We started with a 94-residue minibinder set against the nitrogen regulatory protein P-II (GlnB, GlnK) from Desulfovibrionales. No experiments stand behind these structures or binding outcomes; all are predictions.

The target: MIKDGYELVVTIVNKGWSSTIIEASQEAGARGATVLKGRGAGLKVAALFGIPVEPEKDIILNAVPADISRQVLLAISHSAALVKPGNGIAFILPITNIVGVFEQQDG

The starting design: MSFLKEYEERPPELVESIKFTSDEIDDELLDIIAEKLDLSEEEKKELKELMKRFVEQMIKLGIAAIMINFDNGALYIRKKGDNFDMAVYKYKNQ

Here is the predicted structure of the unmutated complex.
């Protein structure tokens, strides 16, 4: 039958705002976060979505159960870091296969 | 201020749900959004271009959903096959 999967919430914000995003995501149910410094990869993603390349961006990744991904995205978007489109962006990627990540079970 | 406390005090209100296809990102769709979120004509024009760009990237990159934020609300757009489901949220002003 259909099983719950995970989705990846990707947040791109101005440098200095990652702690705000992580806090919002955790309060909405995200368990962990990976932060990538806003070097070339962050700038390329910002350009794809047409957001300003300055100031530098940080990228925050949250792998979350799909049934809470919208809630996590809302929490992140409601935070001060993403009040305006030019401040950053958040979006969801599907996760079709996970290797070495599902080892974390409740407990 | 924590998200849960702020959310509980002033939760976003779902004010519209719209289905559309990528070639339906036009003035008619944008008029509906602009009315719900009180967007200026300049903001409406900017949003139209932003939505076209975002939907294009969602198709090319396999993005499942995206949120576009404004001062007074947000658009949640989720890809469903060849269609997109959009939820329009309005924030409470206090």
């Amino acid at each position: 039958m259909i099983k719950d999967g995970y989705e990846l919430v990707v947040t791109i914000v101005n440098k200095g705002w990652s702690s705000t995003i992580i806090e919002a995501s955790q309060e909405a149910g995200a368990r962990g976060a990976t932060v990538l410094k806003g070097r070339g990869a962050g700038l390329k993603v910002a350009a794809l979505f047409g957001i300003p390349v300055e100031p530098e961006k940080d990228i925050i990744l949250n792998a979350v159960p799909a049934d809470i991904s919208r809630q996590v995205l809302l929490a992140i978007s409601h935070s001060a870091a993403l009040v305006k489109p030019g401040n950053g962006i958040a979006f969801i990627l599907p996760i079709t296969n996970i290797v070495g990540v599902f080892e974390q079970q409740d407990g | 201020m924590s998200f849960l406390k702020e959310y509980e005090e002033r939760p976003p209100e779902l004010v519209e749900s719209i289905k559309f296809t990528s070639d339906e990102i036009d003035d008619e769709l944008l008029d509906i959004i602009a009315e719900k979120l009180d967007l200026s004509e300049e903001e409406k024009k900017e949003l139209k271009e932003l939505m076209k760009r975002f939907v294009e990237q969602m198709i090319k990159l396999g993005i499942a959903a995206i949120m576009i934020n404004f001062d007074n609300g947000a658009l949640y757009i989720r890809k469903k096959g060849d269609n997109f489901d959009m939820a329009v949220y309005k924030y409470k002003n206090q």

The binder's second strand lay along a target strand, with Ala64, Ala65 and Met67 making backbone hydrogen bonds to the target's Ile92 and Ala90. On one side, binder residues Phe54, Ile63 and Ile66 covered a hydrophobic patch formed by the target's Phe49, Ile89, Phe91 and Leu93. On the other, the binder's Met67, Asn69, Tyr76 and Tyr89 met the target helix bearing Arg70, Leu73, Leu74 and Ser77. A salt bridge joined binder Arg78 to target Glu7.

Each substitution was made on the best design so far, which I'll call the working design.

## Design 1: F54E

With F54E, the binder was predicted to hold the target more loosely. Phe54, in the binder's third helix, had rested against target Phe49 and Ile89. Glutamate found no lasting partner, and the binder's Arg53 and Gln57 also let go of Phe49. A charge was probably a poor match for this oily patch, and phenylalanine stayed.

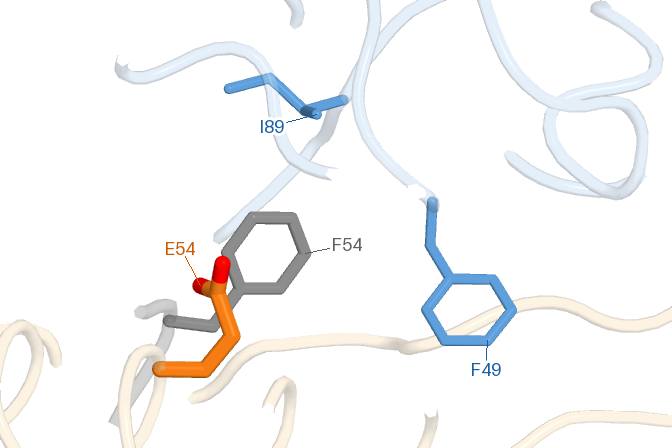
F54E beside target Phe49 and Ile89, with the old side chain gray, the new one orange and target residues blue. Here and below, any dashes link polar atoms that lie close in one sampled model; the discussion ignores those that don't recur across predictions.

## Design 2: F70V

The F70V variant performed better than the working design in the predictions. On the binder's second strand, phenylalanine had only grazed target Val83, while valine brushed both Val83 and Pro85. Valine generally suits strands, but such faint contacts hardly explained the gain. F70V was carried forward.

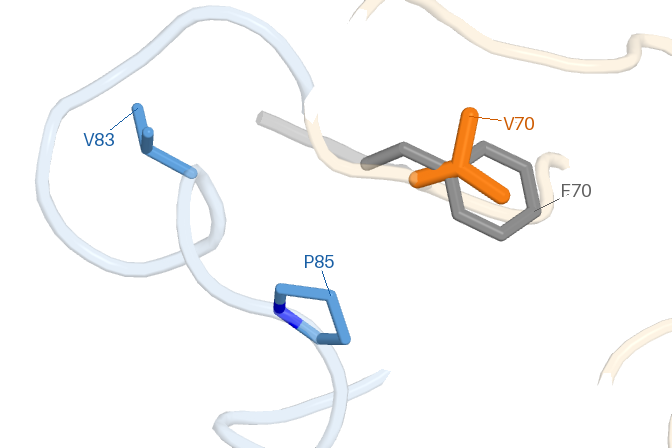
F70V near target Val83 and Pro85.

## Design 3: R53K

R53K left the modelled complex about as stable as before. Arginine, in the binder's third helix, had leaned on target Phe49 and Gly50, whereas lysine reached only Phe49. Apparently either long, positive side chain could serve. The working design kept arginine.

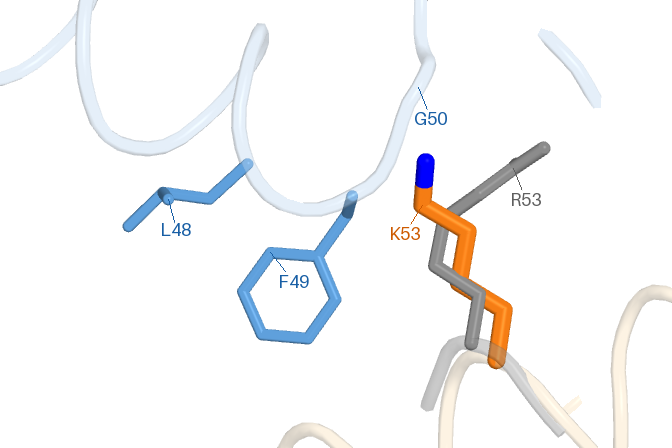
R53K with target Leu48, Phe49 and Gly50.

## Design 4: A65L

When A65L was introduced, the computed verdict was a large impairment. Binder Ala65 had nestled against target Ile92 and shared a backbone hydrogen bond with it. With leucine, the binder could no longer be placed reliably on the target. I would infer that the paired strands left too little room, and alanine remained.

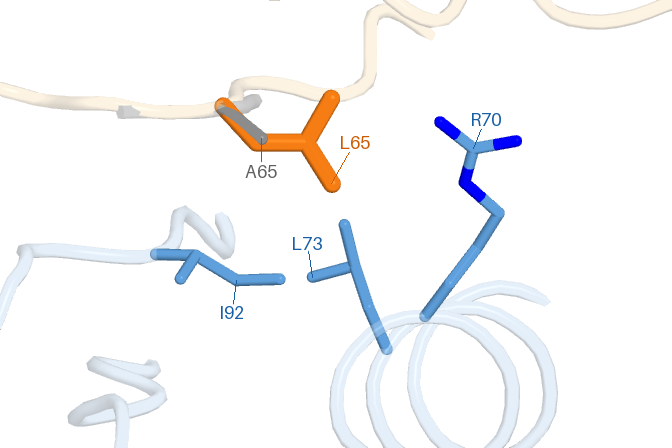
A65L among target Arg70, Leu73 and Ile92.

## Design 5: A64Q

As for A64Q, predicted binding was much like that of the working design. Glutamine preserved both the backbone hydrogen bond and the packing with target Ile92, although binder Arg53 slipped off target Gly50. Neighbouring side chains on a strand point opposite ways, which may explain why position 64 accepted extra bulk. The substitution was not kept.

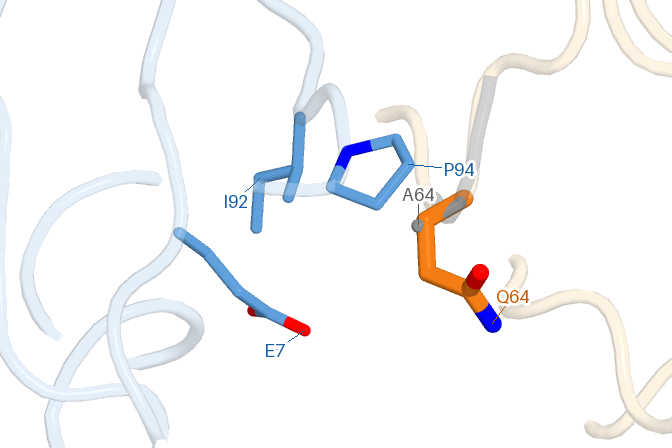
A64Q with target Glu7, Ile92 and Pro94.

## Design 6: A65Q

Against the target, the A65Q variant was predicted to perform far worse than the working design. Alanine's close fit to target Ile92 gave way to a complex with no dependable arrangement. Polar glutamine fared like oily leucine, suggesting that size mattered more than polarity. Alanine stayed.

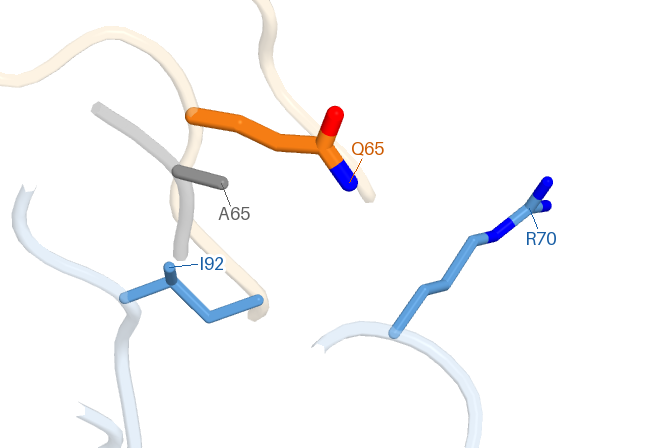
A65Q beside target Arg70 and Ile92.

## Design 7: Y76Q

Y76Q greatly destabilized the predicted complex. From the binder's third strand, tyrosine had lain against target Arg70 and Leu73. Glutamine presumably could not replace the ring's broad surface, though the binder's position became too uncertain to read new contacts. Tyrosine was retained.

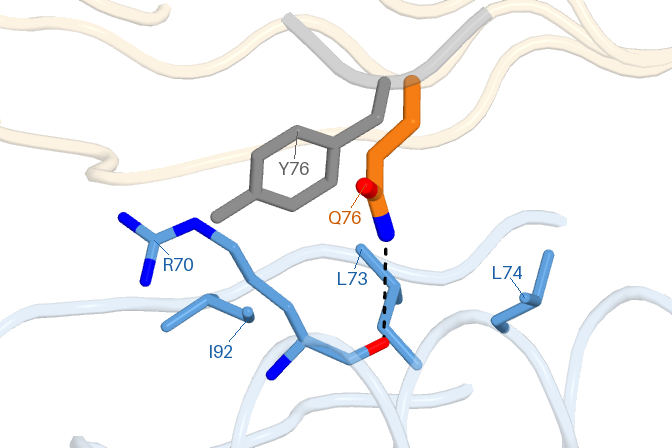
Y76Q with target Arg70, Leu73, Leu74 and Ile92.

## Design 8: P12N

With P12N in place, the forecast for binding was impairment. Proline, in a binder loop, had pressed against target Leu74, which asparagine merely skimmed. The nonpolar ring may have both suited leucine and steadied the loop. The working design was unchanged.

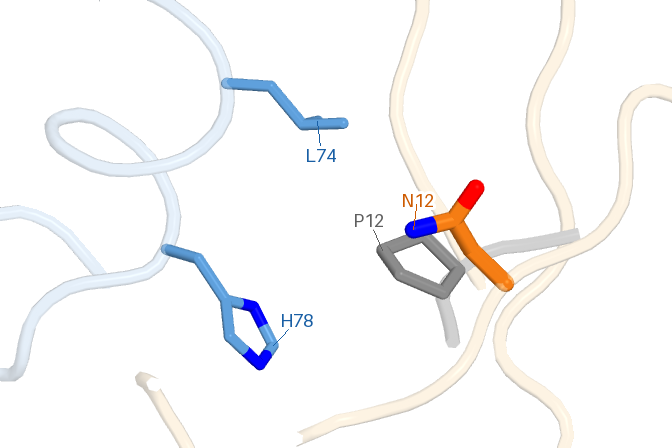
P12N near target Leu74 and His78.

## Design 9: I66G

The binder carrying I66G was expected to bind more loosely. Isoleucine had reached from the second strand to target Phe49, Ile89 and Phe91; glycine made only glancing contact with target Leu73, Ala90 and Phe91. Removing the side chain probably left a hollow in the hydrophobic cluster, and isoleucine stayed.

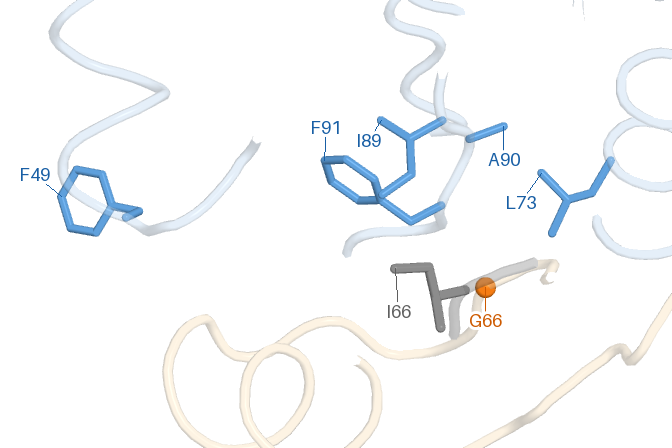
I66G with target Phe49, Leu73, Ile89, Ala90 and Phe91.

## Design 10: I63Q

The I63Q variant fell far below the working design in predicted binding. This binder loop residue had engaged target Phe49, Phe91 and Leu93, but as glutamine it just brushed Pro94. Binder Ala64 and Ile66 lost their packing against target Ile92 and Phe49, respectively, while binder Phe3 picked up target Ala24. Isoleucine seemed to be a hydrophobic anchor for its neighbours too, and it was kept.

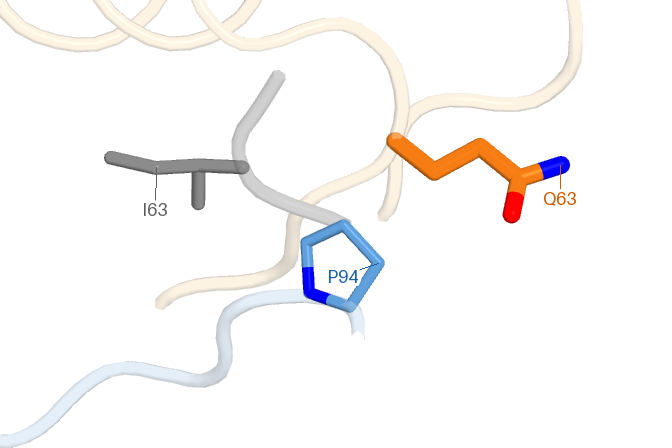
I63Q near target Pro94, with the old binder laid onto the new pose.

## Design 11: N69M

N69M made the modelled complex much less stable. Asparagine, on the binder's second strand, had touched target Ser77 and hydrogen-bonded to the backbone of Leu82. Methionine met target Ser77 and His78 without that bond, and binder Pro12 lost target Leu74. The new packing apparently could not replace the polar link, so asparagine remained.

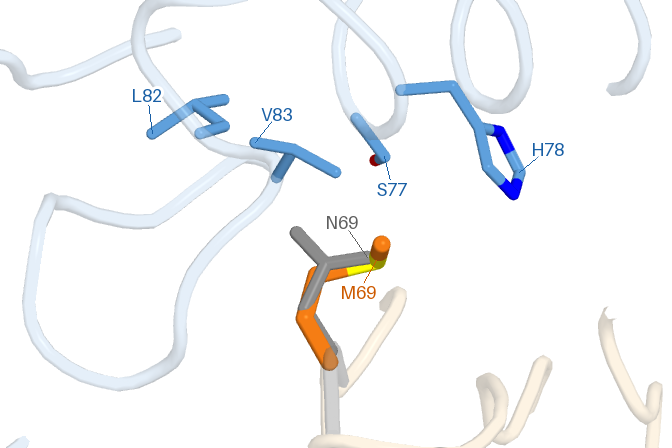
N69M among target Ser77, His78, Leu82 and Val83.

## Design 12: N69I

Once N69I was introduced, predicted binding was severely impaired. Isoleucine sat against target Ser77 and Val83, but the bond to Leu82 was gone, as was binder Arg53's contact with target Gly50. Both hydrophobic replacements thus pointed to the value of asparagine's hydrogen bond. This one was dropped too.

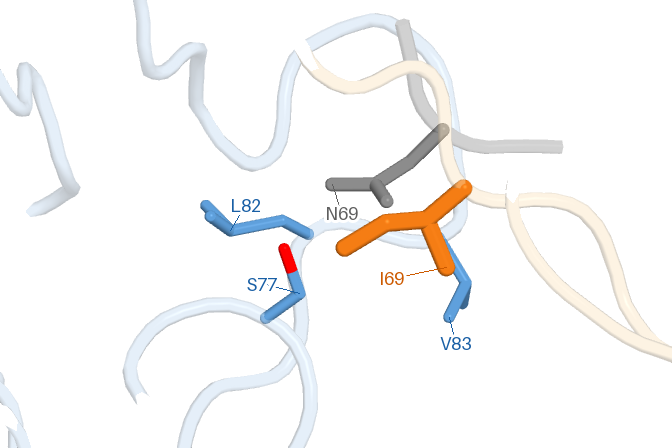
N69I beside target Ser77, Leu82 and Val83.

## Design 13: A65V

With A65V, the binder was computed to bind far more loosely. Where alanine had tucked against target Ile92, valine yielded no trustworthy placement of the binder. Even this modest enlargement seemed too much, in line with leucine and glutamine. Alanine kept its place.

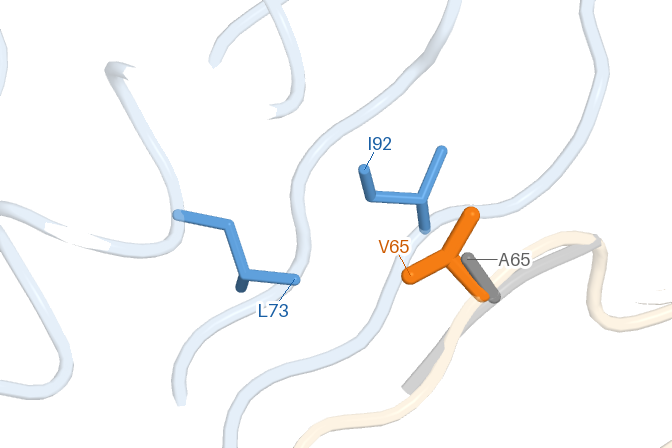
A65V near target Leu73 and Ile92.

## Design 14: F54Y

The F54Y variant outperformed the working design in predicted binding. Tyrosine maintained phenylalanine's contacts with target Phe49 and Ile89, while binder Leu61 gained target Leu48 and binder Asn69 gained target Val83. Unlike glutamate, it preserved the aromatic ring this patch seemed to prefer. Its hydroxyl showed no hydrogen bond to the target, so the benefit may have come from subtle repacking. F54Y joined the working design.

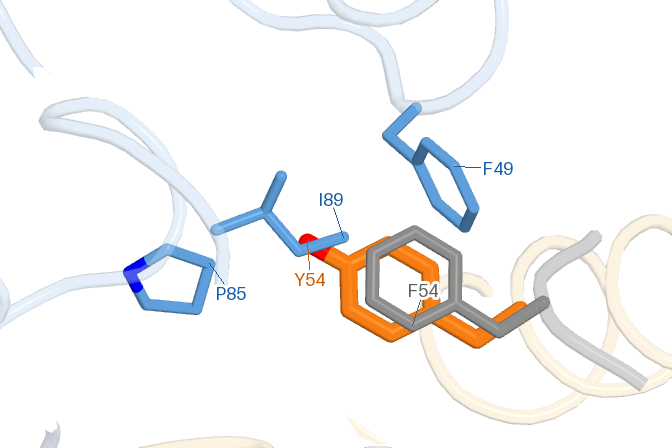
F54Y with target Phe49, Pro85 and Ile89.

## Design 15: L50R

L50R stabilized the predicted complex. Leucine, in the binder's third helix, had made no persistent target contact, and arginine only grazed target Pro85. Elsewhere, binder Pro12 gained target His78 and binder Tyr91 gained target Val83, while binder Leu61 lost target Leu48. These scattered shifts offered no clear explanation. L50R was carried forward.

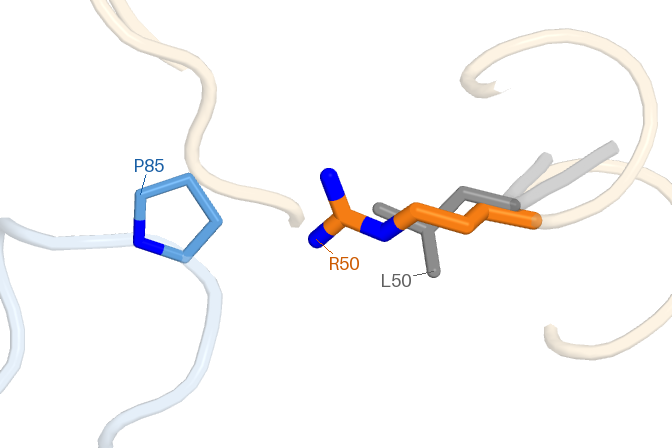
L50R near target Pro85.

## Design 16: R53K

When R53K was introduced on this updated background, the computed verdict was essentially no change. Binder Arg53 by now hydrogen-bonded to the backbones of target Ala47 and Leu48, besides leaning on Phe49. Lysine kept only the Phe49 contact, suggesting that those bonds added little overall. Arginine stayed.

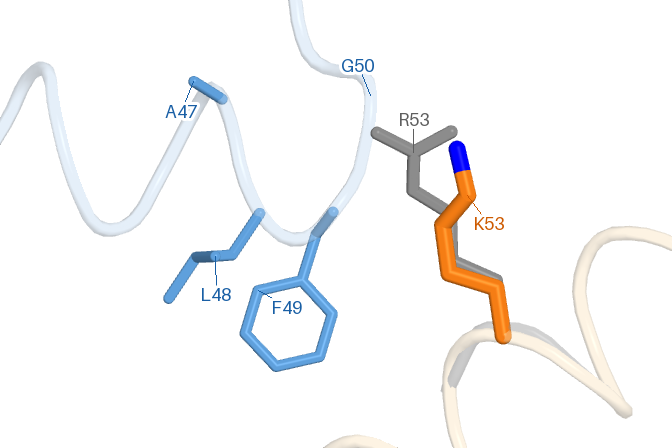
R53K with target Ala47, Leu48, Phe49 and Gly50.

## What the target wanted

The overall best was design 15, which combined F70V, F54Y and L50R and was predicted to bind far better than the start, with a confidently modelled interface.

Its sequence: MSFLKEYEERPPELVESIKFTSDEIDDELLDIIAEKLDLSEEEKKELKERMKRYVEQMIKLGIAAIMINVDNGALYIRKKGDNFDMAVYKYKNQ

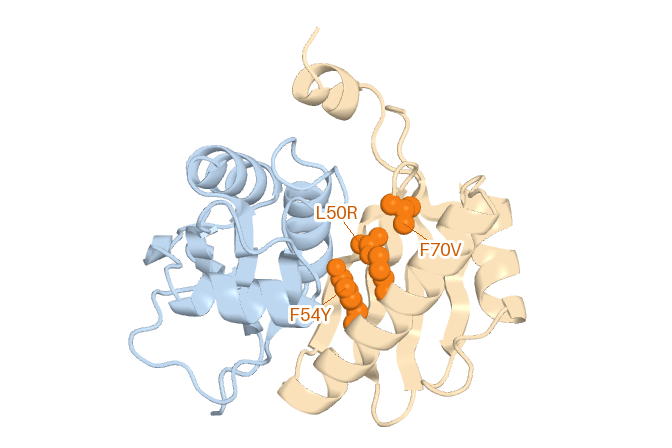
The whole final complex, with the target pale blue, the binder pale orange and the side chains of L50R, F54Y and F70V as orange spheres.

So what should you take away? The predictions favored a binder strand paired with the target's backbone at Ala90 and Ile92. Binder position 65 needed to stay small, as alanine, whereas position 64 tolerated glutamine. Over the target's hydrophobic patch around Phe49, Ile89 and Phe91, they favored isoleucines at binder positions 63 and 66 and an aromatic ring at 54, preferably tyrosine. Either arginine or lysine served at 53.

Along the target helix, they favored the binder's Tyr76 and Pro12 for packing, and Asn69 for hydrogen bonding to the target backbone. Binder Met67, Arg78 and Tyr89 also made contacts, but were never varied. At the fringe, the binder's Val70 and Arg50 helped for less evident reasons.

By these predictions, you should avoid enlarging binder position 65, putting polar side chains or a gap against the hydrophobic patch, giving up the rings at 12 and 76, or trading the hydrogen bond at 69 for hydrophobic bulk.